# Reshaping a minibinder against an ArsR family regulator

The target was an ArsR family transcriptional regulator from Desulfovibrionales.

Target sequence: MKTKPLKTRIVEVFKNGELLNARAIHEIVMYDYPSENYCCIKTIEDHLKSLKAVGILNEEGSYIDDDGKLVSTYRISEYGLDKLHKAS

Starting binder: SREEELAEIMRRILRKYAPRLRKALDSGGDEAPLMKVIDEMFDEFVAEATEKFPDISEKEALFAFADLYSNKAVYADDPELEEIYKRLQQ

In silico complex, binder last:
Amino acid sequence: MKTKPLKTRIVEVFKNGELLNARAIHEIVMYDYPSENYCCIKTIEDHLKSLKAVGILNEEGSYIDDDGKLVSTYRISEYGLDKLHKAS
Amino acid sequence: SREEELAEIMRRILRKYAPRLRKALDSGGDEAPLMKVIDEMFDEFVAEATEKFPDISEKEALFAFADLYSNKAVYADDPELEEIYKRLQQ
């Protein structure tokens, strides 16, 4: 059985229009990707930023986590839904 | 390699669109002009990637575009592109 590329799996998690951060994504997918070097919160954060930069995700909020760090939250954009629907 | 070929496609597109990217960045806080340029760049990237690699899916091309757009190395060794990259990080 082939495991999907991580970015493909991340985008699938967003398809229902949920508001998510990198930690939430990590908790959802981590058991499918045993390599922490490949599937860590930082790598997921970088993927979310890249998808936001090209308009697939919108940054729709933030909060301060237990460590005092600002955490961005994202939702798939209408543009992102259109591009992903056409691509699927 | 496919990755190297896609990066070269992206560098050419970035050089072509550099004046429009710079103008969009000069607009300040309104993201709409920048997103319009990015959308046009994406369409051109997909067209060139698909022509060179007919087996590439549009989803693969989209993810490659997103990665390359944010990849500092793609902007390297070109002062105009390096300046654009620095501004995109702001």
């Amino acid at each position: 059985m082939k495991t999907k590329p991580l970015k493909t799996r991340i985008v699938e998690v967003f398809k229902n229009g949920e508001l998510l951060n990198a930690r939430a994504i990590h908790e959802i997918v981590m058991y499918d990707y045993p390599s922490e070097n490949y599937c860590c919160i930082k790598t997921i954060e970088d993927h979310l930023k890249s998808l936001k930069a090209v308009g697939i995700l919108n940054e729709e909020g933030s909060y301060i986590d237990d460590d005092g760090k600002l955490v961005s939250t994202y939702r798939i954009s209408e543009y992102g839904l259109d591009k992903l629907h056409k691509a699927s | 390699s496919r990755e190297e070929e896609l990066a070269e496609i992206m560098r050419r597109i970035l050089r072509k669109y550099a004046p429009r990217l710079r103008k969009a960045l000069d607009s300040g806080g309104d993201e709409a002009p920048l997103m319009k340029v990015i959308d046009e760049m994406f369409d051109e990237f997909v067209a060139e990637a698909t022509e060179k690699f007919p087996d590439i899916s549009e989803k693969e091309a989209l993810f490659a575009f997103a990665d390359l757009y944010s990849n500092k190395a793609v902007y390297a060794d070109d002062p105009e592109l390096e300046e654009i990259y620095k501004r995109l990080q702001q």

Every structure and outcome here was computed, and none was confirmed by experiment.

## The helices facing the target's V54 and I56

The first variant was E31P+L62M+A66L. The binder's loop residue E31 had no steady partner, while on helix 3, L62 rested on the target's I56 and A66 on its S50 and V54. Predicted binding was greatly diminished, and no reliable pose emerged. Leucine may have crowded the space alanine occupied.

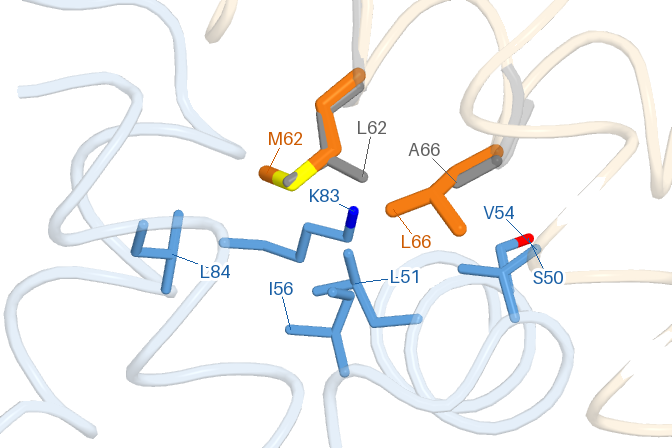
L62M and A66L overlaid on the starting pose, with old side chains gray, new ones orange and target residues, including V54 and I56, blue. In every panel, a dashed line is a polar contact in that particular model; the description keeps to bonds found in a majority of the models.

D39F+L62A shortened that same leucine and replaced helix 2's D39, which hydrogen-bonded to the target's Y79 and formed a salt bridge with its K83. The variant was predicted to associate far less readily than the starting design and could not be placed confidently. Losing a charge pair and hydrophobic packing together was a plausible cause.

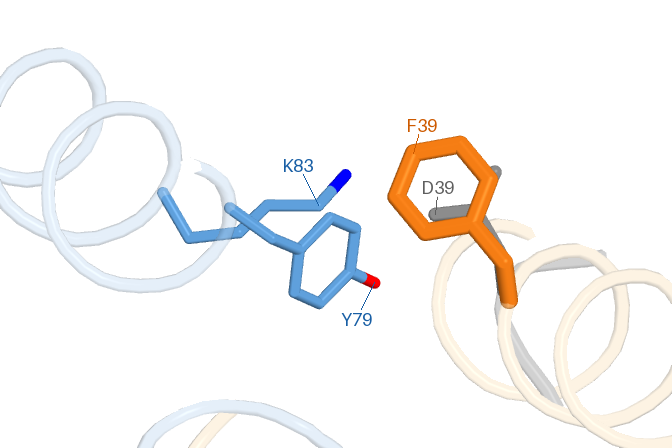
D39F overlaid on the starting pose, beside target Y79 and K83.

F63W+A66H enlarged both A66 and F63, whose ring lay against the target's K7, T8, V11 and L51. The outcome was a steep decline in modelled binding. The pose was uncertain, perhaps because the extra bulk kept helix 3 from seating.

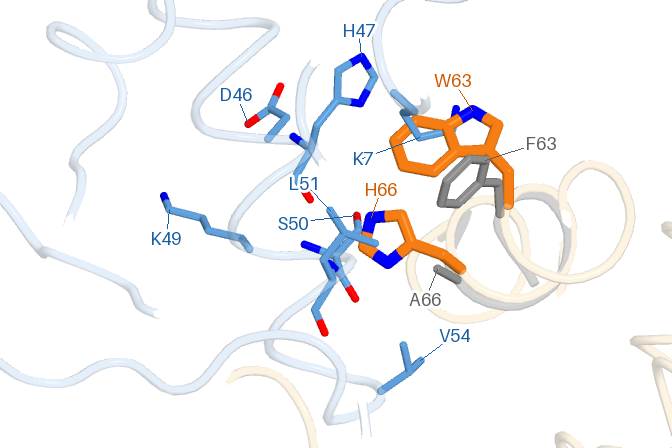
F63W and A66H overlaid on the starting pose, near target K7, S50 and V54.

K59S+A66N+S70Q changed A66 along with K59 and S70, which touched the target's A87 and S50, respectively. The design became a much weaker predicted binder. No dependable structure remained to explain why.

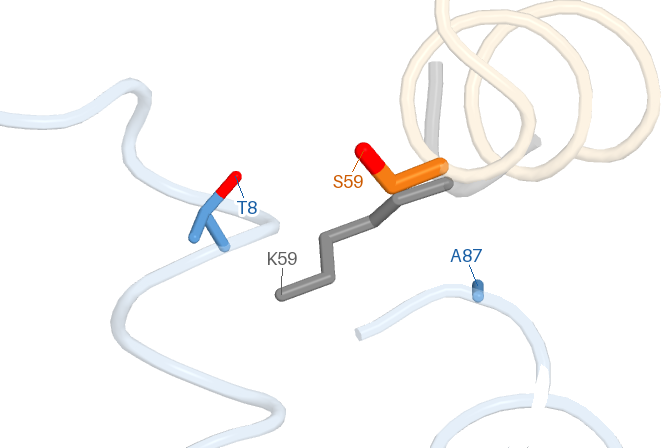
K59S overlaid on the starting pose, near target T8 and A87.

D39E+F63D lengthened the acid paired with the target's K83 and put a charge where the ring had met its V11 and L51. The prediction flagged a large affinity loss. Without a trustworthy pose, the cause stayed unclear.

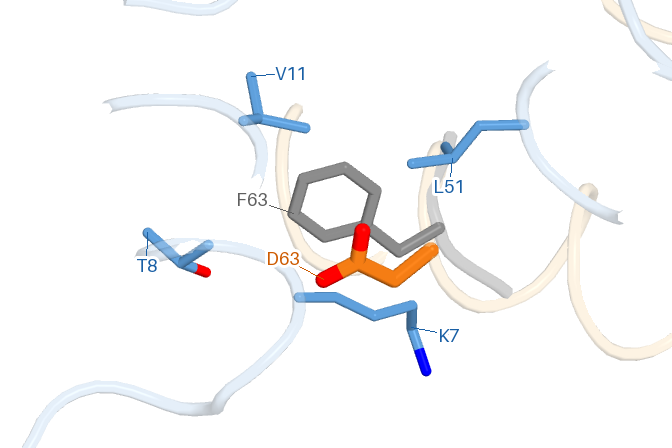
F63D overlaid on the starting pose, among target K7, T8, V11 and L51.

M35W+D39W+F65W put tryptophan in place of M35, which grazed the target's A53 and G55, D39, which held its Y79 and K83, and F65, which leaned on its V54. Computed binding was sharply diminished. No convincing arrangement appeared, possibly because the large rings could not all fit.

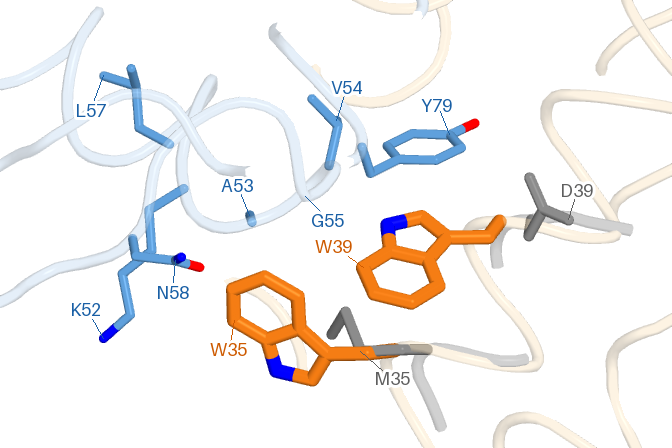
D39W and M35W near target V54, G55 and Y79.

L62W+F65Y enlarged the side chains covering the target's I56 and V54. This variant was expected to associate far less readily than the starting design, still the current lead. Its placement was unresolved, and added bulk and a hydroxyl may have suited that nonpolar patch poorly.

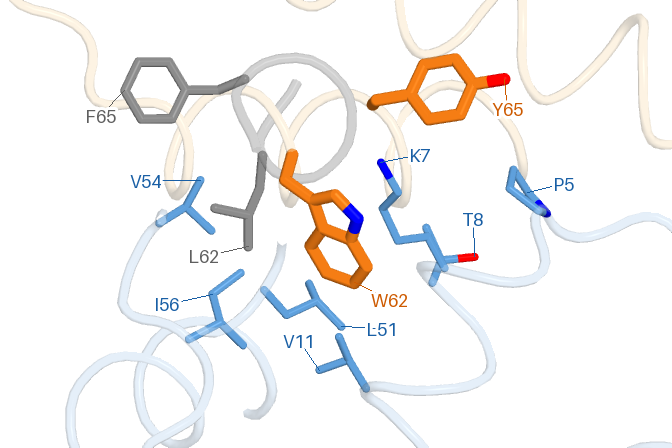
L62W and F65Y near target V54 and I56.

## Around the target's G55 and K83

M35Y+E58K altered M35, with its faint touch on the target's A53 and G55, and reversed the charge of E58, beside its A87. The outcome was an improvement in predicted binding, and both substitutions entered the current lead. Y35 settled against the target's V54 and G55 and hydrogen-bonded to its K52 backbone, while K58 stayed against A87. Glycine leaves backbone exposed, which probably suited a flat ring, although neither substitution was tested alone.

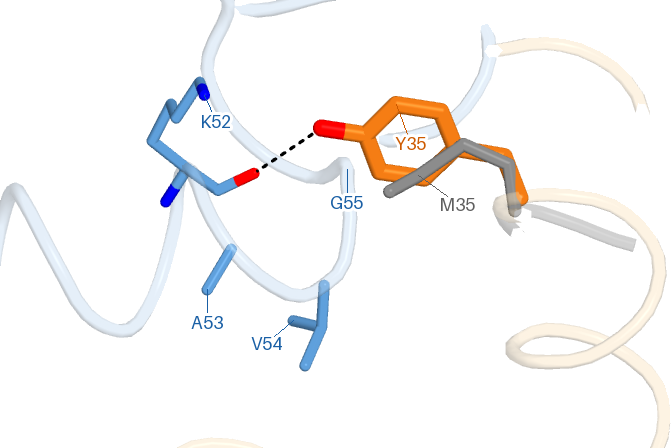
M35Y beside target K52, A53, V54 and G55.

F42M+D43N+F63L replaced F42, which pressed against the target's K83, D43, which formed a salt bridge with it, and F63, on its K7, T8, V11 and L51. The design became a tighter predicted binder and took over as the current lead.

M42 reached the target's V54 as well as K83, N43 hydrogen-bonded to K83, and L63 kept the ring's partners except L51. The binder's K59 gained a salt bridge to the target's E12 and contact with L84, and L62 reached K83, though Y35 lost its hydrogen bond. Slimmer, more flexible side chains may together have let the helices settle better.

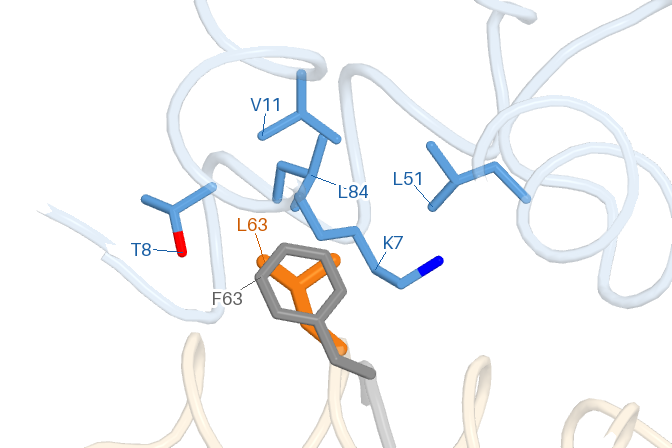
F63L among target K7, T8, V11 and L51.

Y35Q+D39W removed the ring on the target's V54 and G55 and the acid linking its Y79 and K83. The prediction flagged a large affinity loss. Q35 hydrogen-bonded to the target's V54 backbone but gave up the packing, and W39 touched Y79 without the hydrogen bond or the K83 salt bridge. The new bond apparently could not repay those losses.

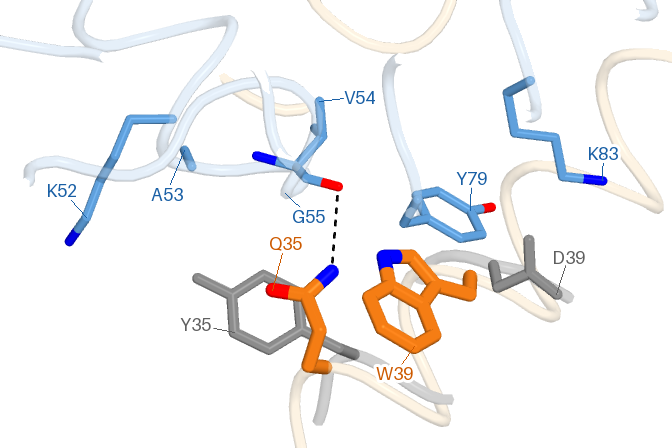
Y35Q and D39W near target V54, G55, Y79 and K83.

## Helix 3 and its neighbors

Y69F+S70Q edited Y69, which lay on the target's A53 and V54, and S70, on its S50. Modelled binding was greatly diminished. F69 lost touch with the target's A53 while Q70 picked it up, modest shifts that did not explain so large a drop.

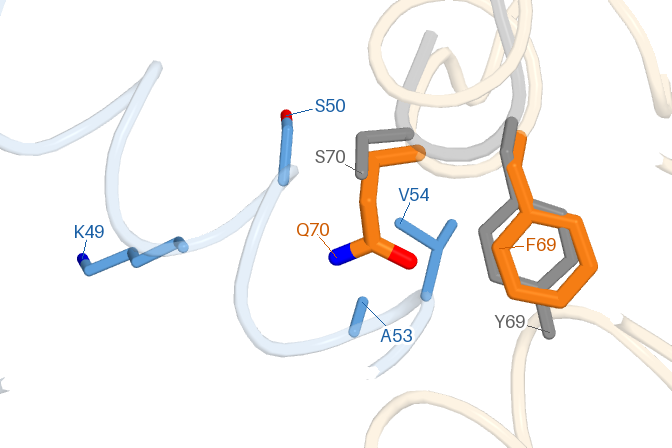
S70Q and Y69F near target S50, A53 and V54.

L62W+L63M+D67E changed L62, on the target's I56 and K83, L63, on its K7, T8 and V11, and D67, paired with its K7. The variant was predicted to associate far less readily than the current lead. W62 additionally reached the target's V11 and L84, M63 lost V11, and E67 kept the salt bridge. However, the binder's D39 lost its bridge to K83, and K58 and K59 lost packing, suggesting that tryptophan displaced its neighbors.

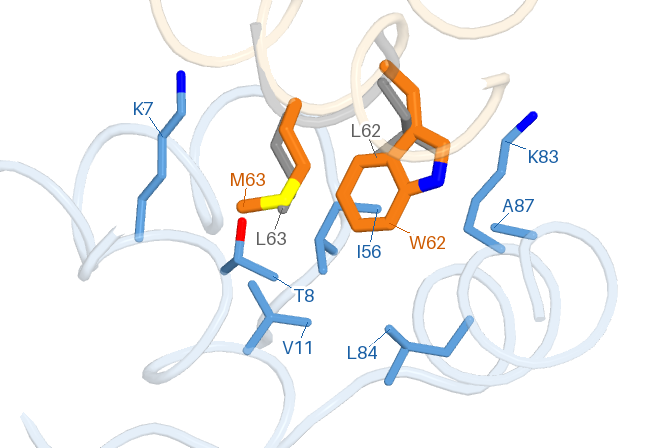
L62W and L63M among target V11, I56, K83 and L84.

K59I+L63D replaced the lysine engaging the target's E12 and L84 and the leucine on its K7, T8 and V11. The outcome was essentially no change in computed binding, so the current lead stayed. I59 met the target's T8 and A87, while D63 lay against K7 and hydrogen-bonded to H47 and the T8 backbone. These bonds may have offset the lost salt bridge. Aspartate at 63 had fared much worse alongside D39E, so context probably mattered.

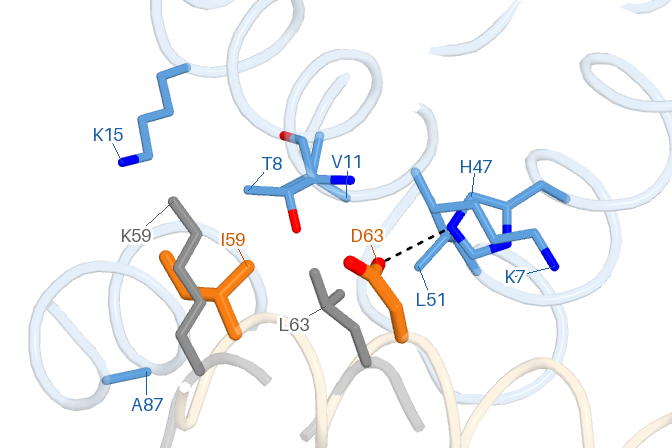
L63D and K59I near target K7, T8, H47 and A87.

D39G+L62M+L63F removed the side chain holding the target's Y79 and K83 and swapped the leucines on its I56 and V11. The design became a far weaker predicted binder, with no credible pose. Glycine cannot supply aspartate's side-chain bonds and may also have loosened helix 2, though its share of the loss was unknown.

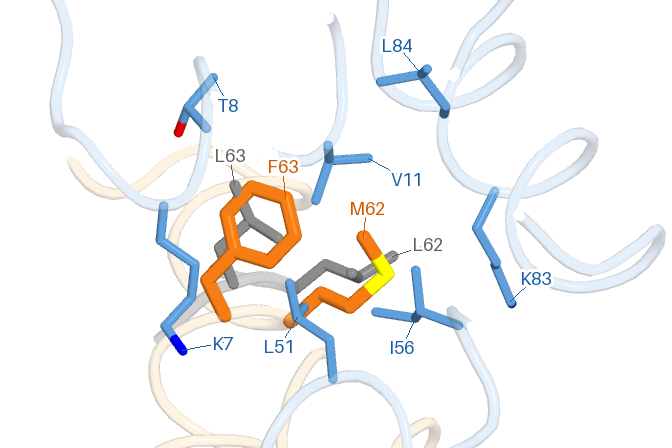
L63F and L62M near target V11, I56 and K83.

M42F+K59E restored phenylalanine where methionine spanned the target's V54 and K83, and reversed the charge paired with its E12. The prediction flagged a large affinity loss. F42 missed the target's V54, and E59 kept L84 but lost the salt bridge. Repulsion from E12 plausibly contributed, and Y35 regaining its backbone hydrogen bond did not compensate.

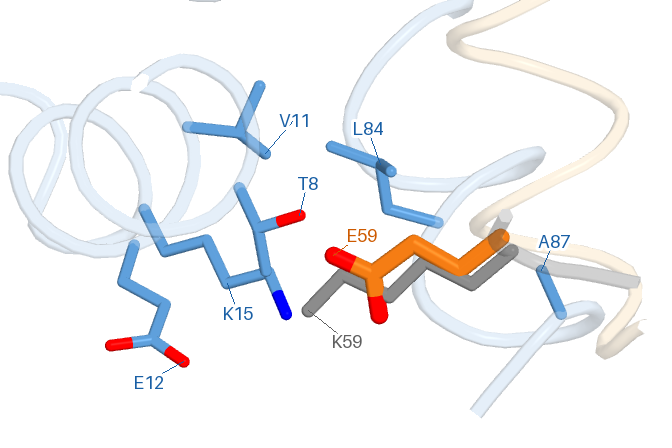
K59E near target E12, K15 and L84.

A66L+D67W enlarged the alanine on the target's V54 and replaced the acid paired with its K7. Predicted binding was severely diminished. L66 reached the target's I56 and made a backbone hydrogen bond to K7, which W67 only brushed. The binder's L62 lost I56 and M42 lost V54, so crowding may have compounded the missing salt bridge.

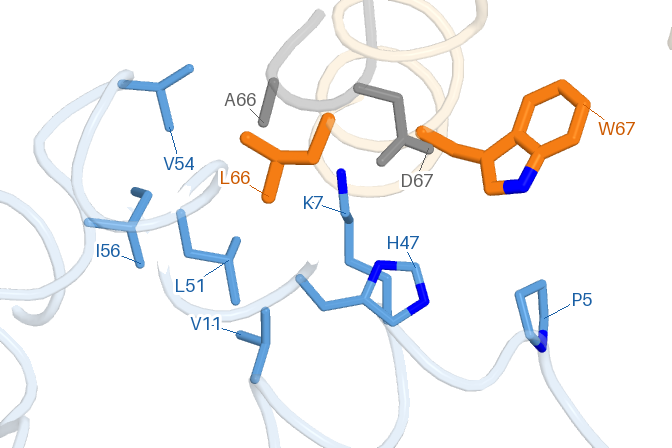
A66L and D67W near target K7, V54 and I56.

D30Y+K59L+L62Q changed a loop residue with no lasting contact, the lysine on the target's E12 and L84, and the leucine on its I56 and K83. The variant was expected to associate less readily than the current lead. Y30 found no steady partner, L59 merely skimmed the surface, and Q62 traded packing for a hydrogen bond to the target's K83 backbone, probably too little to replace the lost interactions.

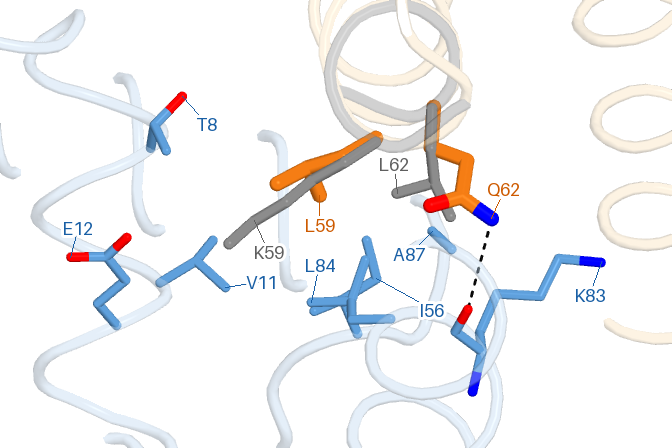
K59L and L62Q near target E12, I56 and K83.

## The whole interface

The best design carried M35Y+F42M+D43N+E58K+F63L and was predicted to bind far better than the start.

Final binder: SREEELAEIMRRILRKYAPRLRKALDSGGDEAPLYKVIDEMMNEFVAEATEKFPDISKKEALLAFADLYSNKAVYADDPELEEIYKRLQQ

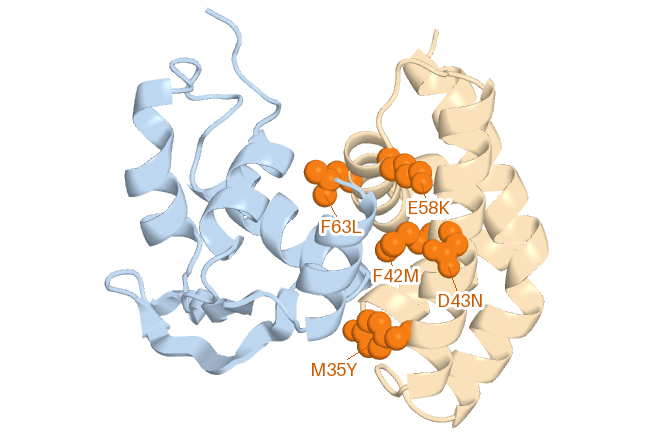
The final complex, with the target pale blue, the binder pale orange and the substituted side chains as orange spheres.

The predictions favored a hydrophobic cover over the target's V54, G55 and I56, built from the binder's Y35, I38, M42, L62, F65, A66 and Y69. That meant aromatics at 35, 65 and 69, a flexible methionine at 42, leucine at 62 and a small residue at 66. Nearby, position 63 suited leucine, with aspartate tolerated in one combination.

Around this patch, they favored complementary polar partners: the binder's D39 for the target's Y79 and K83, N43 for K83, K59 for E12, and D67 for K7. They disfavored every variant that replaced D39 or L62, enlarged A66 or introduced tryptophan. Because substitutions always came in groups, these were patterns across variants, and no single residue's contribution was isolated.